# Designing a minibinder for a YbjN domain-containing protein

The target is a YbjN domain-containing protein from a Chlamydiota bacterium.

Target sequence: MGRKKRAVSIPLNQNALLQFLNQKDFHPLFQKETDQTYLVMNIGEYEVPLFFLIRSENSLLQTLAYLPYQLQEKTLGETARLLHLLNKELDMPGFGLDEKEDLMFYRCVIPCVDGKISEELLLTYISCTRLACETFMGAIGTILSGSASIDELLKGKNE

Starting binder: SNKSEIIIGFMALVSGLRDVLKGGDNAKEKIEEALKKVREIKKKVKDKPKLMKIQNKIEDVLERMLKNPDDEEIKEELKEVRNEMIGMIGSV

Predicted starting complex, target first:
Amino acid sequence: MGRKKRAVSIPLNQNALLQFLNQKDFHPLFQKETDQTYLVMNIGEYEVPLFFLIRSENSLLQTLAYLPYQLQEKTLGETARLLHLLNKELDMPGFGLDEKEDLMFYRCVIPCVDGKISEELLLTYISCTRLACETFMGAIGTILSGSASIDELLKGKNE
Amino acid sequence: SNKSEIIIGFMALVSGLRDVLKGGDNAKEKIEEALKKVREIKKKVKDKPKLMKIQNKIEDVLERMLKNPDDEEIKEELKEVRNEMIGMIGSV
């Protein structure tokens, strides 16, 4: 027999997520009013919770982080274009917005075969979400406020 | 929208409560600023009993902390209700 590499998975339920994340020293928290596990990401001076939502009869895991910004009408088009451009470069997109609620977020939906989630896949999505928010939340705020244009940011980003 | 105002208000209060828990200079000013944020949020969540309940808890702890800013039991209470509030962002 060749070398065995088993895909290690956990059952898709909140208790299993909490236990796994504790085991990995992520310091997860549990909100019993909403029955949701979450991680707190330190992004600049913000604490951004990343929520783990179980959907579709334990077949989908949604990860959701709200950005600490409210959409503004005057910069909506530029903001939306920036999110599109960022998502093109991301491994696990992505950033989104809700024009009706004036919200921005980072959201991923992960299909979970047989009601299980791969440990490696879960860790990858968490890492990608944290990195995307760390890397781009400041730029998103700058465009949203009108303090710079996309062209100005792209000039700096090529450095 | 009212949902975004609540979420962003909660996130701003979360940051303010972290500053309160750090202590240091201007502790009273930080507590009073957090109380102001709580009272503004309460106006927006009047019709949402679970969200109002957590804001009332935070307000109570902050008012007691204002009287006894170095009380470790009150600080631990604040940490607990702050964590509860962070989690409730997902339910807005």

All structures and binding effects described here come from computation, not measurement.

## The start of helix 1 and the face of helix 4

Trial 1 makes S4D/E5G/E84Y. In binder helix 1, Ser4 hydrogen-bonds to target Gln70 and Glu101, and Glu5 grazes Gln70. In helix 4, Glu84 makes a backbone hydrogen bond to target Gln31 and lies near Glu33. How does this look for binding?

Prediction: Very poor; binding deteriorates sharply, and no reliable pose emerges. Aspartate beside target Glu101 and Asp102 may be repelled, and glycine may loosen the helix, but the effects cannot be separated.

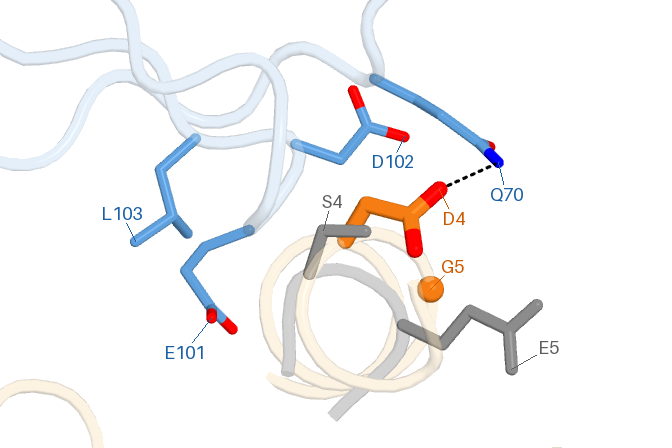
S4D/E5G near target Gln70, Glu101, Asp102 and Leu103, with old side chains gray, new ones orange and target residues blue. Here and below, any dashes link polar atoms that lie close in one sampled model; the text counts only contacts that most of the models share.

Trial 2 makes E84D alone, shortening the acidic side chain near target Gln31 and Glu33. Do we lose affinity?

Prediction: No, we gain it. Asp84 keeps the backbone bond to Gln31 and no longer crowds Glu33, which binder Met88 now touches. The shorter reach probably eases repulsion between the two acids. E84D is carried forward.

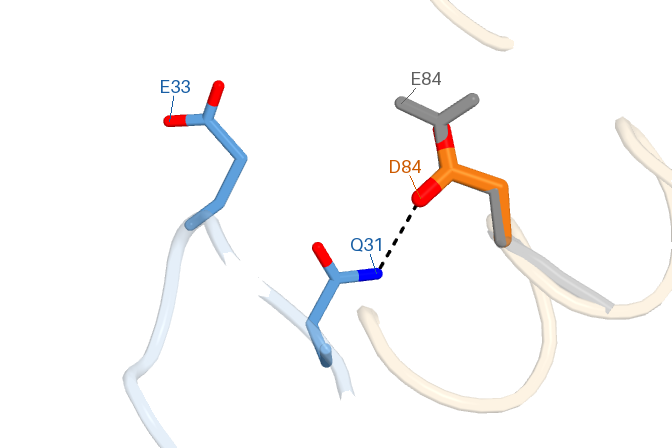
E84D beside target Gln31 and Glu33.

Trial 3 makes K3A/D84M/G87T. Binder Lys3 rests against target Glu101 and Leu103, while Asp84 and Gly87 form backbone hydrogen bonds with target Gln31 and Tyr38, respectively. What is the verdict?

Prediction: Strongly detrimental, leaving no trustworthy pose. Glycine lets a helix approach its partner closely, so branched threonine may not fit, though the other edits could also be responsible.

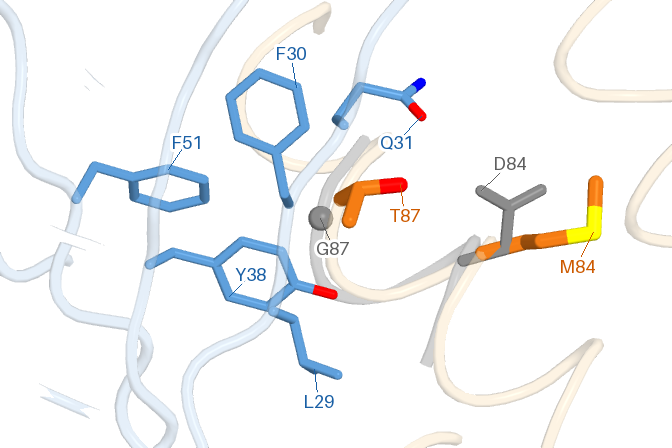
G87T/D84M with target Leu29, Gln31, Tyr38 and Phe51.

Trial 4 makes I7F/K50N/I86Y/G87Y. Binder Ile7 contacts target Tyr66 and Leu103, and Lys50, in helix 3, forms a salt bridge with target Glu33. Binder Ile86 lies against target Tyr38 and Pro49, and Gly87 bonds to Tyr38. Is this positive, negative or null for affinity?

Prediction: Most likely very negative. The binder cannot be placed with confidence. Three new aromatic rings may overfill the interface, and asparagine cannot supply the salt bridge.

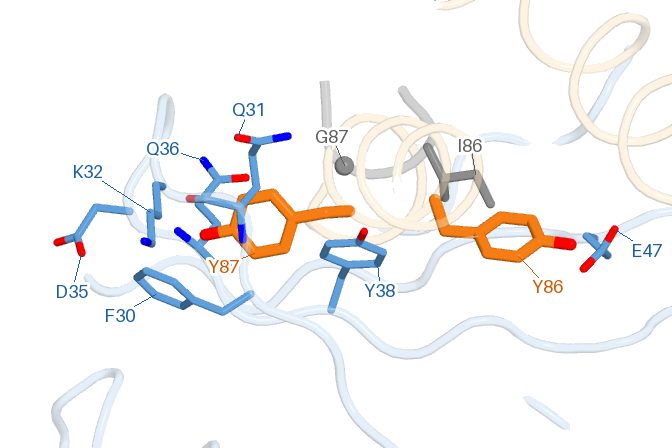
G87Y/I86Y laid onto the earlier design's pose, near target Gln31, Gln36, Tyr38 and Glu47.

## Helix 4 and the contacts around target Glu47

Trial 5 makes V14A/K44L/R82K/G90M. Binder Val14 touches target Glu47, and Arg82 forms a salt bridge with it. Binder Lys44, in helix 2, has no lasting contact, and Gly90, at the end of helix 4, just brushes target Gln36 and Phe51. Is binding worse or better?

Prediction: Much better. Met90 reaches target Gln36, Phe51, Leu53, Leu64 and Tyr66. Binder Lys82 keeps the salt bridge, Ala14 only skims Glu47, and Leu44 stays clear of the target. Covering a largely hydrophobic patch with flexible methionine is the likeliest explanation, although no variant isolates it. All four edits are kept.

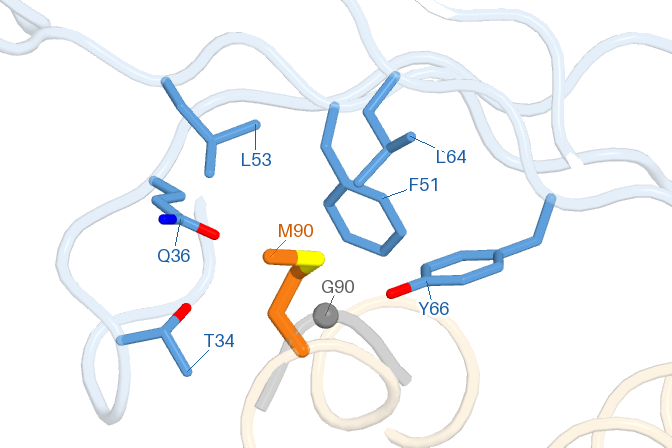
G90M among target Gln36, Phe51, Leu53, Leu64 and Tyr66.

Trial 6 makes A14E/R18N/M88Q. Binder Ala14 sits by target Glu47. Arg18, also in helix 1, lies against target Asn42 and Glu47 and bonds to the Gly44 backbone. Binder Met88 covers target Gln31 and Glu33. How does this look for binding?

Prediction: Very poor; binding drops steeply, with no dependable pose. Placing glutamate next to Glu47 is a plausible cause, as the charges repel, but it is not tested alone.

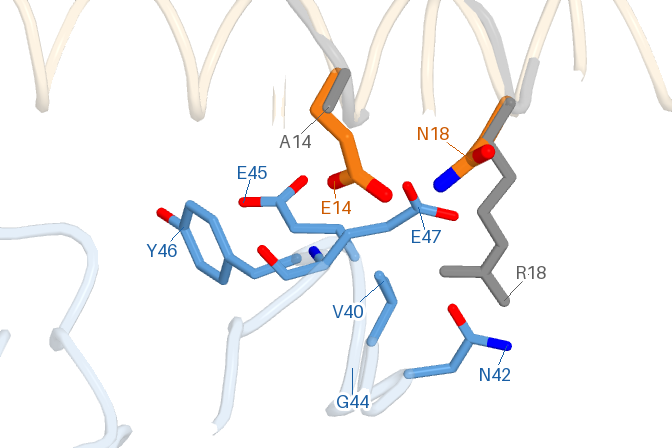
R18N/A14E laid onto the earlier design's pose, near target Asn42, Gly44, Glu45 and Glu47.

Trial 7 makes R18H, replacing the arginine that touches target Asn42, Gly44 and Glu47. Does affinity fall?

Prediction: No, it is about the same. His18 touches only Glu47, suggesting that arginine's further contacts add little. The best design so far keeps Arg18.

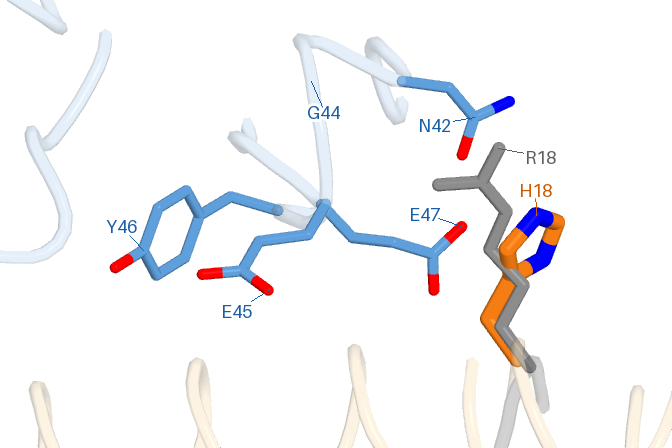
R18H near target Asn42, Gly44 and Glu47.

Trial 8 makes S4A/I7H/K82A/N83D. Binder Ser4 bonds to target Gln70 and Glu101, Ile7 touches target Leu103, and Lys82 pairs with target Glu47. Binder Asn83 rests on target Leu29 and makes a backbone hydrogen bond to Tyr38. What is the verdict?

Prediction: Highly detrimental, and no convincing pose is found. Removing the Lys82 salt bridge while adding an acid next door may suit Glu47 badly, and histidine is a more polar partner for Leu103.

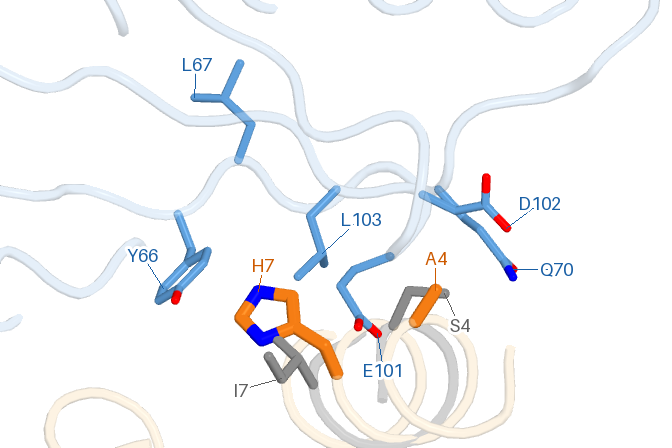
S4A/I7H laid onto the earlier design's pose, near target Tyr66, Gln70, Glu101 and Leu103.

Trial 9 makes M88L in helix 4, where methionine lies across target Gln31 and Glu33. Does it rate as positive, negative or null for affinity?

Prediction: Null, most likely. Leucine covers the same residues, although binder Met90 loses touch with target Gln36 and Tyr66. Either nonpolar side chain seems adequate, and Met88 stays.

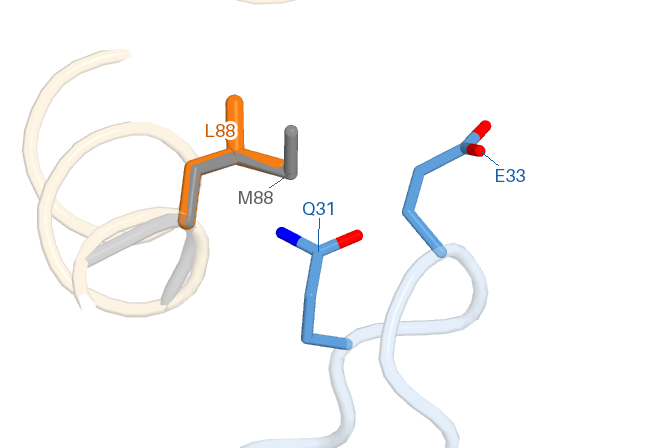
M88L against target Gln31 and Glu33.

Trial 10 makes R18Y, again replacing the arginine beside target Asn42, Gly44 and Glu47. Is binding worse or better?

Prediction: Neither; it is essentially unchanged. Tyrosine lies against Asn42 and Glu47 without bonding to Gly44. As with histidine, this suggests that a positive charge is dispensable here. The edit is not adopted.

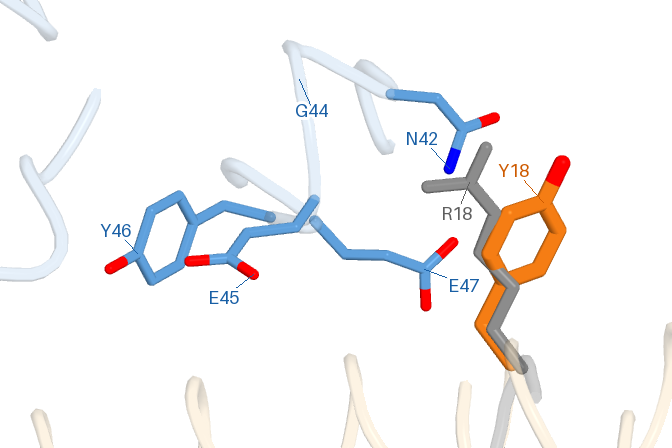
R18Y near target Asn42, Gly44 and Glu47.

Trial 11 makes N83D alone, changing the residue that touches target Leu29 and bonds to Tyr38. How does this look for binding?

Prediction: Unremarkable, with binding about level. Asp83 keeps both contacts, probably because it resembles asparagine in shape and the bond involves backbone. Its charge is tolerated near target Glu47, so this edit alone does not explain trial 8. Asn83 remains.

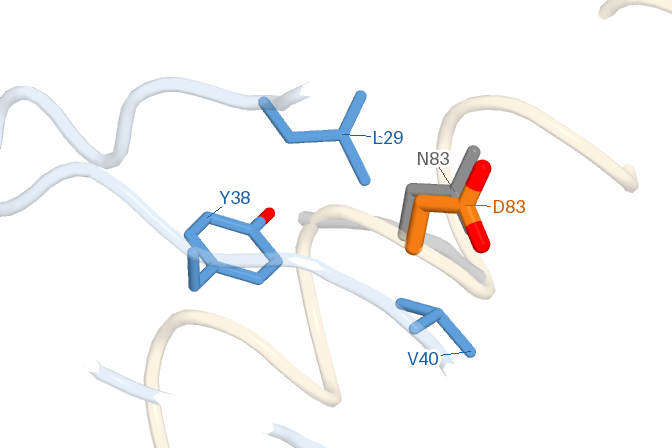
N83D with target Leu29, Tyr38 and Val40.

## Along helix 1 and the neighboring contacts

Trial 12 makes K3R/R18K/I89L. Binder Lys3 touches target Glu101 and Leu103, Arg18 meets target Asn42, Gly44 and Glu47, and Ile89, in helix 4, sits on target Phe51 and Tyr66. Do we lose affinity?

Prediction: Yes, affinity falls. Lys18 and Leu89 keep their partners, but Arg3 trades its old contacts for a hydrogen bond to Tyr66. Binder Met11 also leaves target Val48 and Pro49. Helix 1 may be seated less well, so even conservative edits can carry a cost.

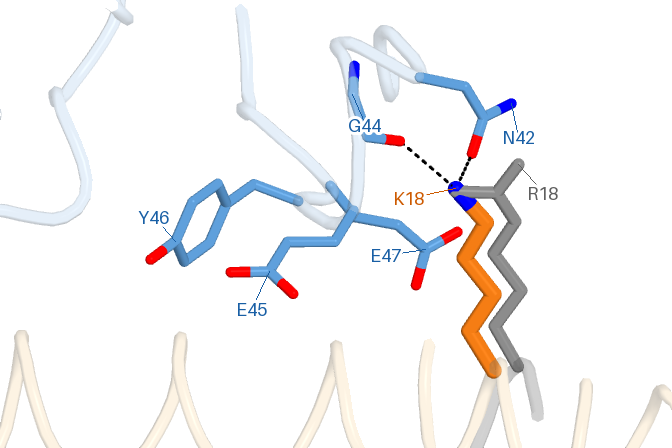
R18K near target Asn42, Gly44 and Glu47.

Trial 13 makes E5A/I8F/S15D/K82R. In binder helix 1, Glu5 grazes target Gln70, Ile8 lies on target Pro68 and Tyr69, and Ser15 bonds to the backbone of target Glu45. Binder Lys82 pairs with target Glu47. What is the verdict?

Prediction: Strongly detrimental. Ala5 still grazes Gln70, Phe8 adds a contact with it, and Arg82 keeps the salt bridge. However, Asp15 has no stable partner, and binder Met11 loses target Val48 and Leu67. Aspartate may be unwelcome beside the acidic target residues, or phenylalanine may displace the helix.

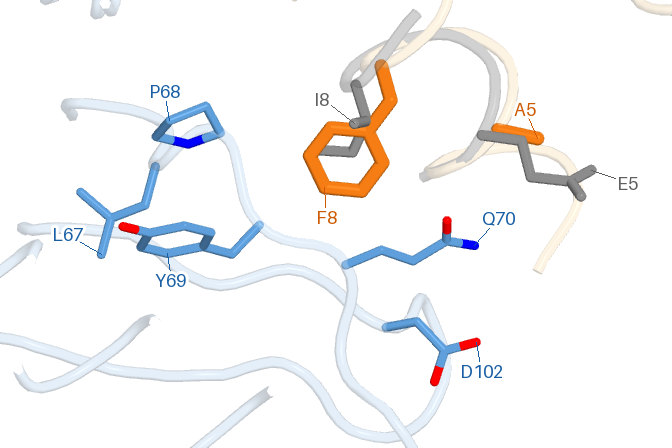
I8F/E5A near target Pro68, Tyr69 and Gln70.

Trial 14 makes E5D/I7E/K50E/M90Q. Binder Glu5 is just within reach of target Gln70, Ile7 touches target Leu103, Lys50 pairs with target Glu33, and Met90 covers the patch around target Phe51. Is this positive, negative or null for affinity?

Prediction: Most likely very negative. Asp5 and Gln90 gain hydrogen bonds to target Gln70 and Tyr66, respectively, but Gln90 loses target Gln36, Leu53 and Leu64. Binder Glu7 puts a charge against Leu103, Glu50 faces a like charge, and Asp84 releases target Gln31. The new bonds apparently cannot offset lost hydrophobic packing and added repulsion.

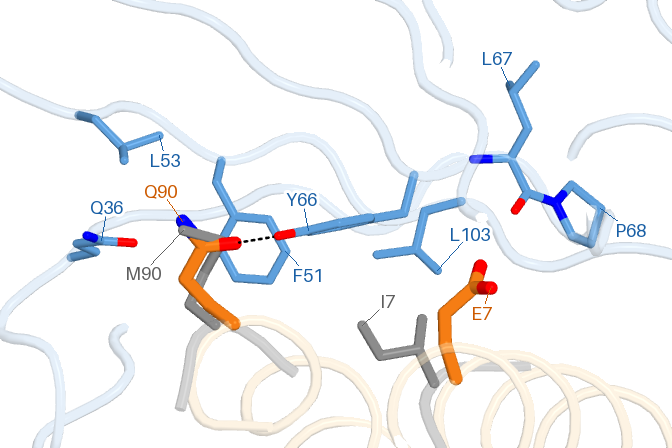
M90Q/I7E with target Phe51, Leu53, Tyr66 and Leu103.

Trial 15 makes I8F/V81A/D84E. Binder Ile8 rests on target Pro68 and Tyr69. In helix 4, Val81 makes no consistent contact, and Asp84 now bonds to target Gln31 through both backbone and side chain. Is binding worse or better?

Prediction: Worse. Phe8 exchanges Tyr69 for target Gln70, and Ala81 remains out of contact. Glu84 keeps only the backbone bond, while binder Met88 loses target Gln31 and Glu33. This fits the preference for aspartate in trial 2, though the other edits may contribute.

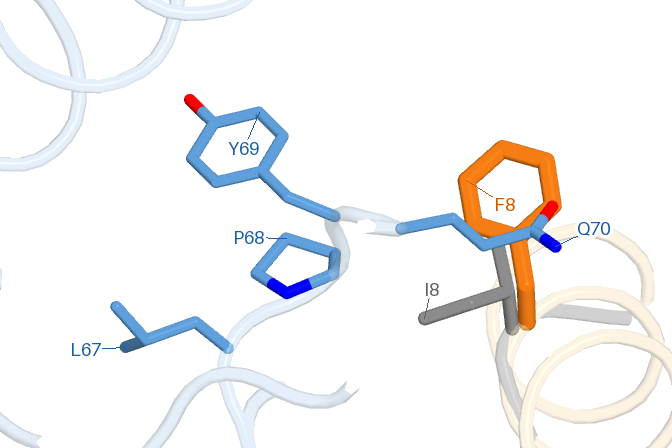
I8F near target Pro68, Tyr69 and Gln70.

Trial 16 makes I8L, replacing the isoleucine on target Pro68 and Tyr69. How does this look for binding?

Prediction: Unremarkable, with binding much the same. Leucine keeps both contacts and adds target Gln70, while some packing is lost elsewhere. Its similar size and hydrophobicity probably let it stand in. The best design so far retains Ile8.

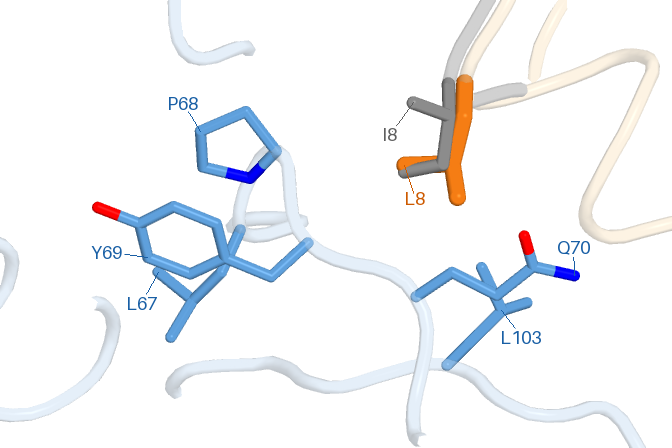
I8L near target Pro68, Tyr69, Gln70 and Leu103.

Trial 17 makes S4G/M11L/R18H. Binder Ser4 bonds to target Gln70 and Glu101, Met11 spans target Val48, Pro49, Tyr66, Leu67 and Pro68, and Arg18 meets target Asn42, Gly44 and Glu47. Do we lose affinity?

Prediction: No, we gain it. Gly4 makes a backbone bond to Glu101, Leu11 keeps Pro49, Tyr66 and Pro68, and His18 hydrogen-bonds to Glu47. Binder Ile8 reaches target Leu103, while Ser1 and Lys3 lose some contacts. R18H alone was neutral, pointing to the other edits or the combination, but the contacts do not clearly explain the gain. All three are kept.

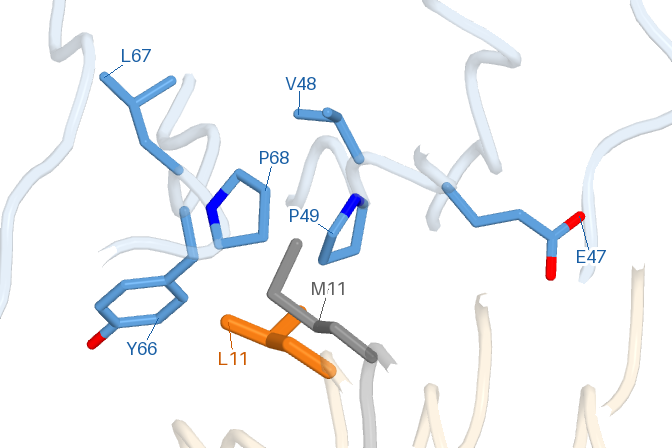
M11L among target Val48, Pro49, Tyr66, Leu67 and Pro68.

## The whole interface

The best design overall comes from trial 17 and carries S4G/M11L/V14A/R18H/K44L/R82K/E84D/G90M. It has a confidently modelled interface and is predicted to bind far better than the starting binder.

Final binder: SNKGEIIIGFLALASGLHDVLKGGDNAKEKIEEALKKVREIKKLVKDKPKLMKIQNKIEDVLERMLKNPDDEEIKEELKEVKNDMIGMIMSV

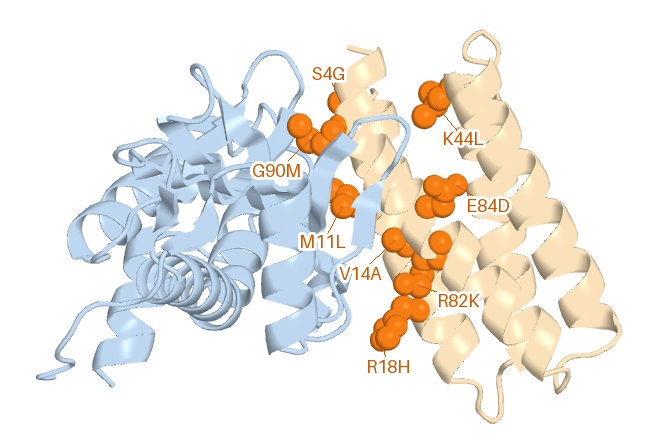
The final complex, with the target pale blue, the binder pale orange and side chains that differ from the start as orange spheres.

What does this target want from a binder? The predictions favor hydrophobic side chains over its strands: binder Ile86 on target Tyr38, Val40 and Pro49, Ile89 on target Phe51 and Tyr66, and Met90 on target Phe51, Leu53 and Leu64. In helix 1, they favor aliphatic residues at binder positions 7, 8 and 11, facing target Leu103, Pro68 and Tyr66, with a small residue at position 4.

Around this core, they favor binder Lys50 and Lys82 opposite target Glu33 and Glu47, Ser15 by the target backbone, and the shorter aspartate over glutamate at binder position 84. Binder position 18 accepts arginine, histidine or tyrosine, 83 accepts asparagine or aspartate, and 88 accepts methionine or leucine.

The predictions argue against acids at binder positions 4, 7, 14, 15 and 50, phenylalanine at 8, larger residues in place of Gly87, and a polar replacement for Met90. These warnings all come from combined edits, so each is tentative on its own.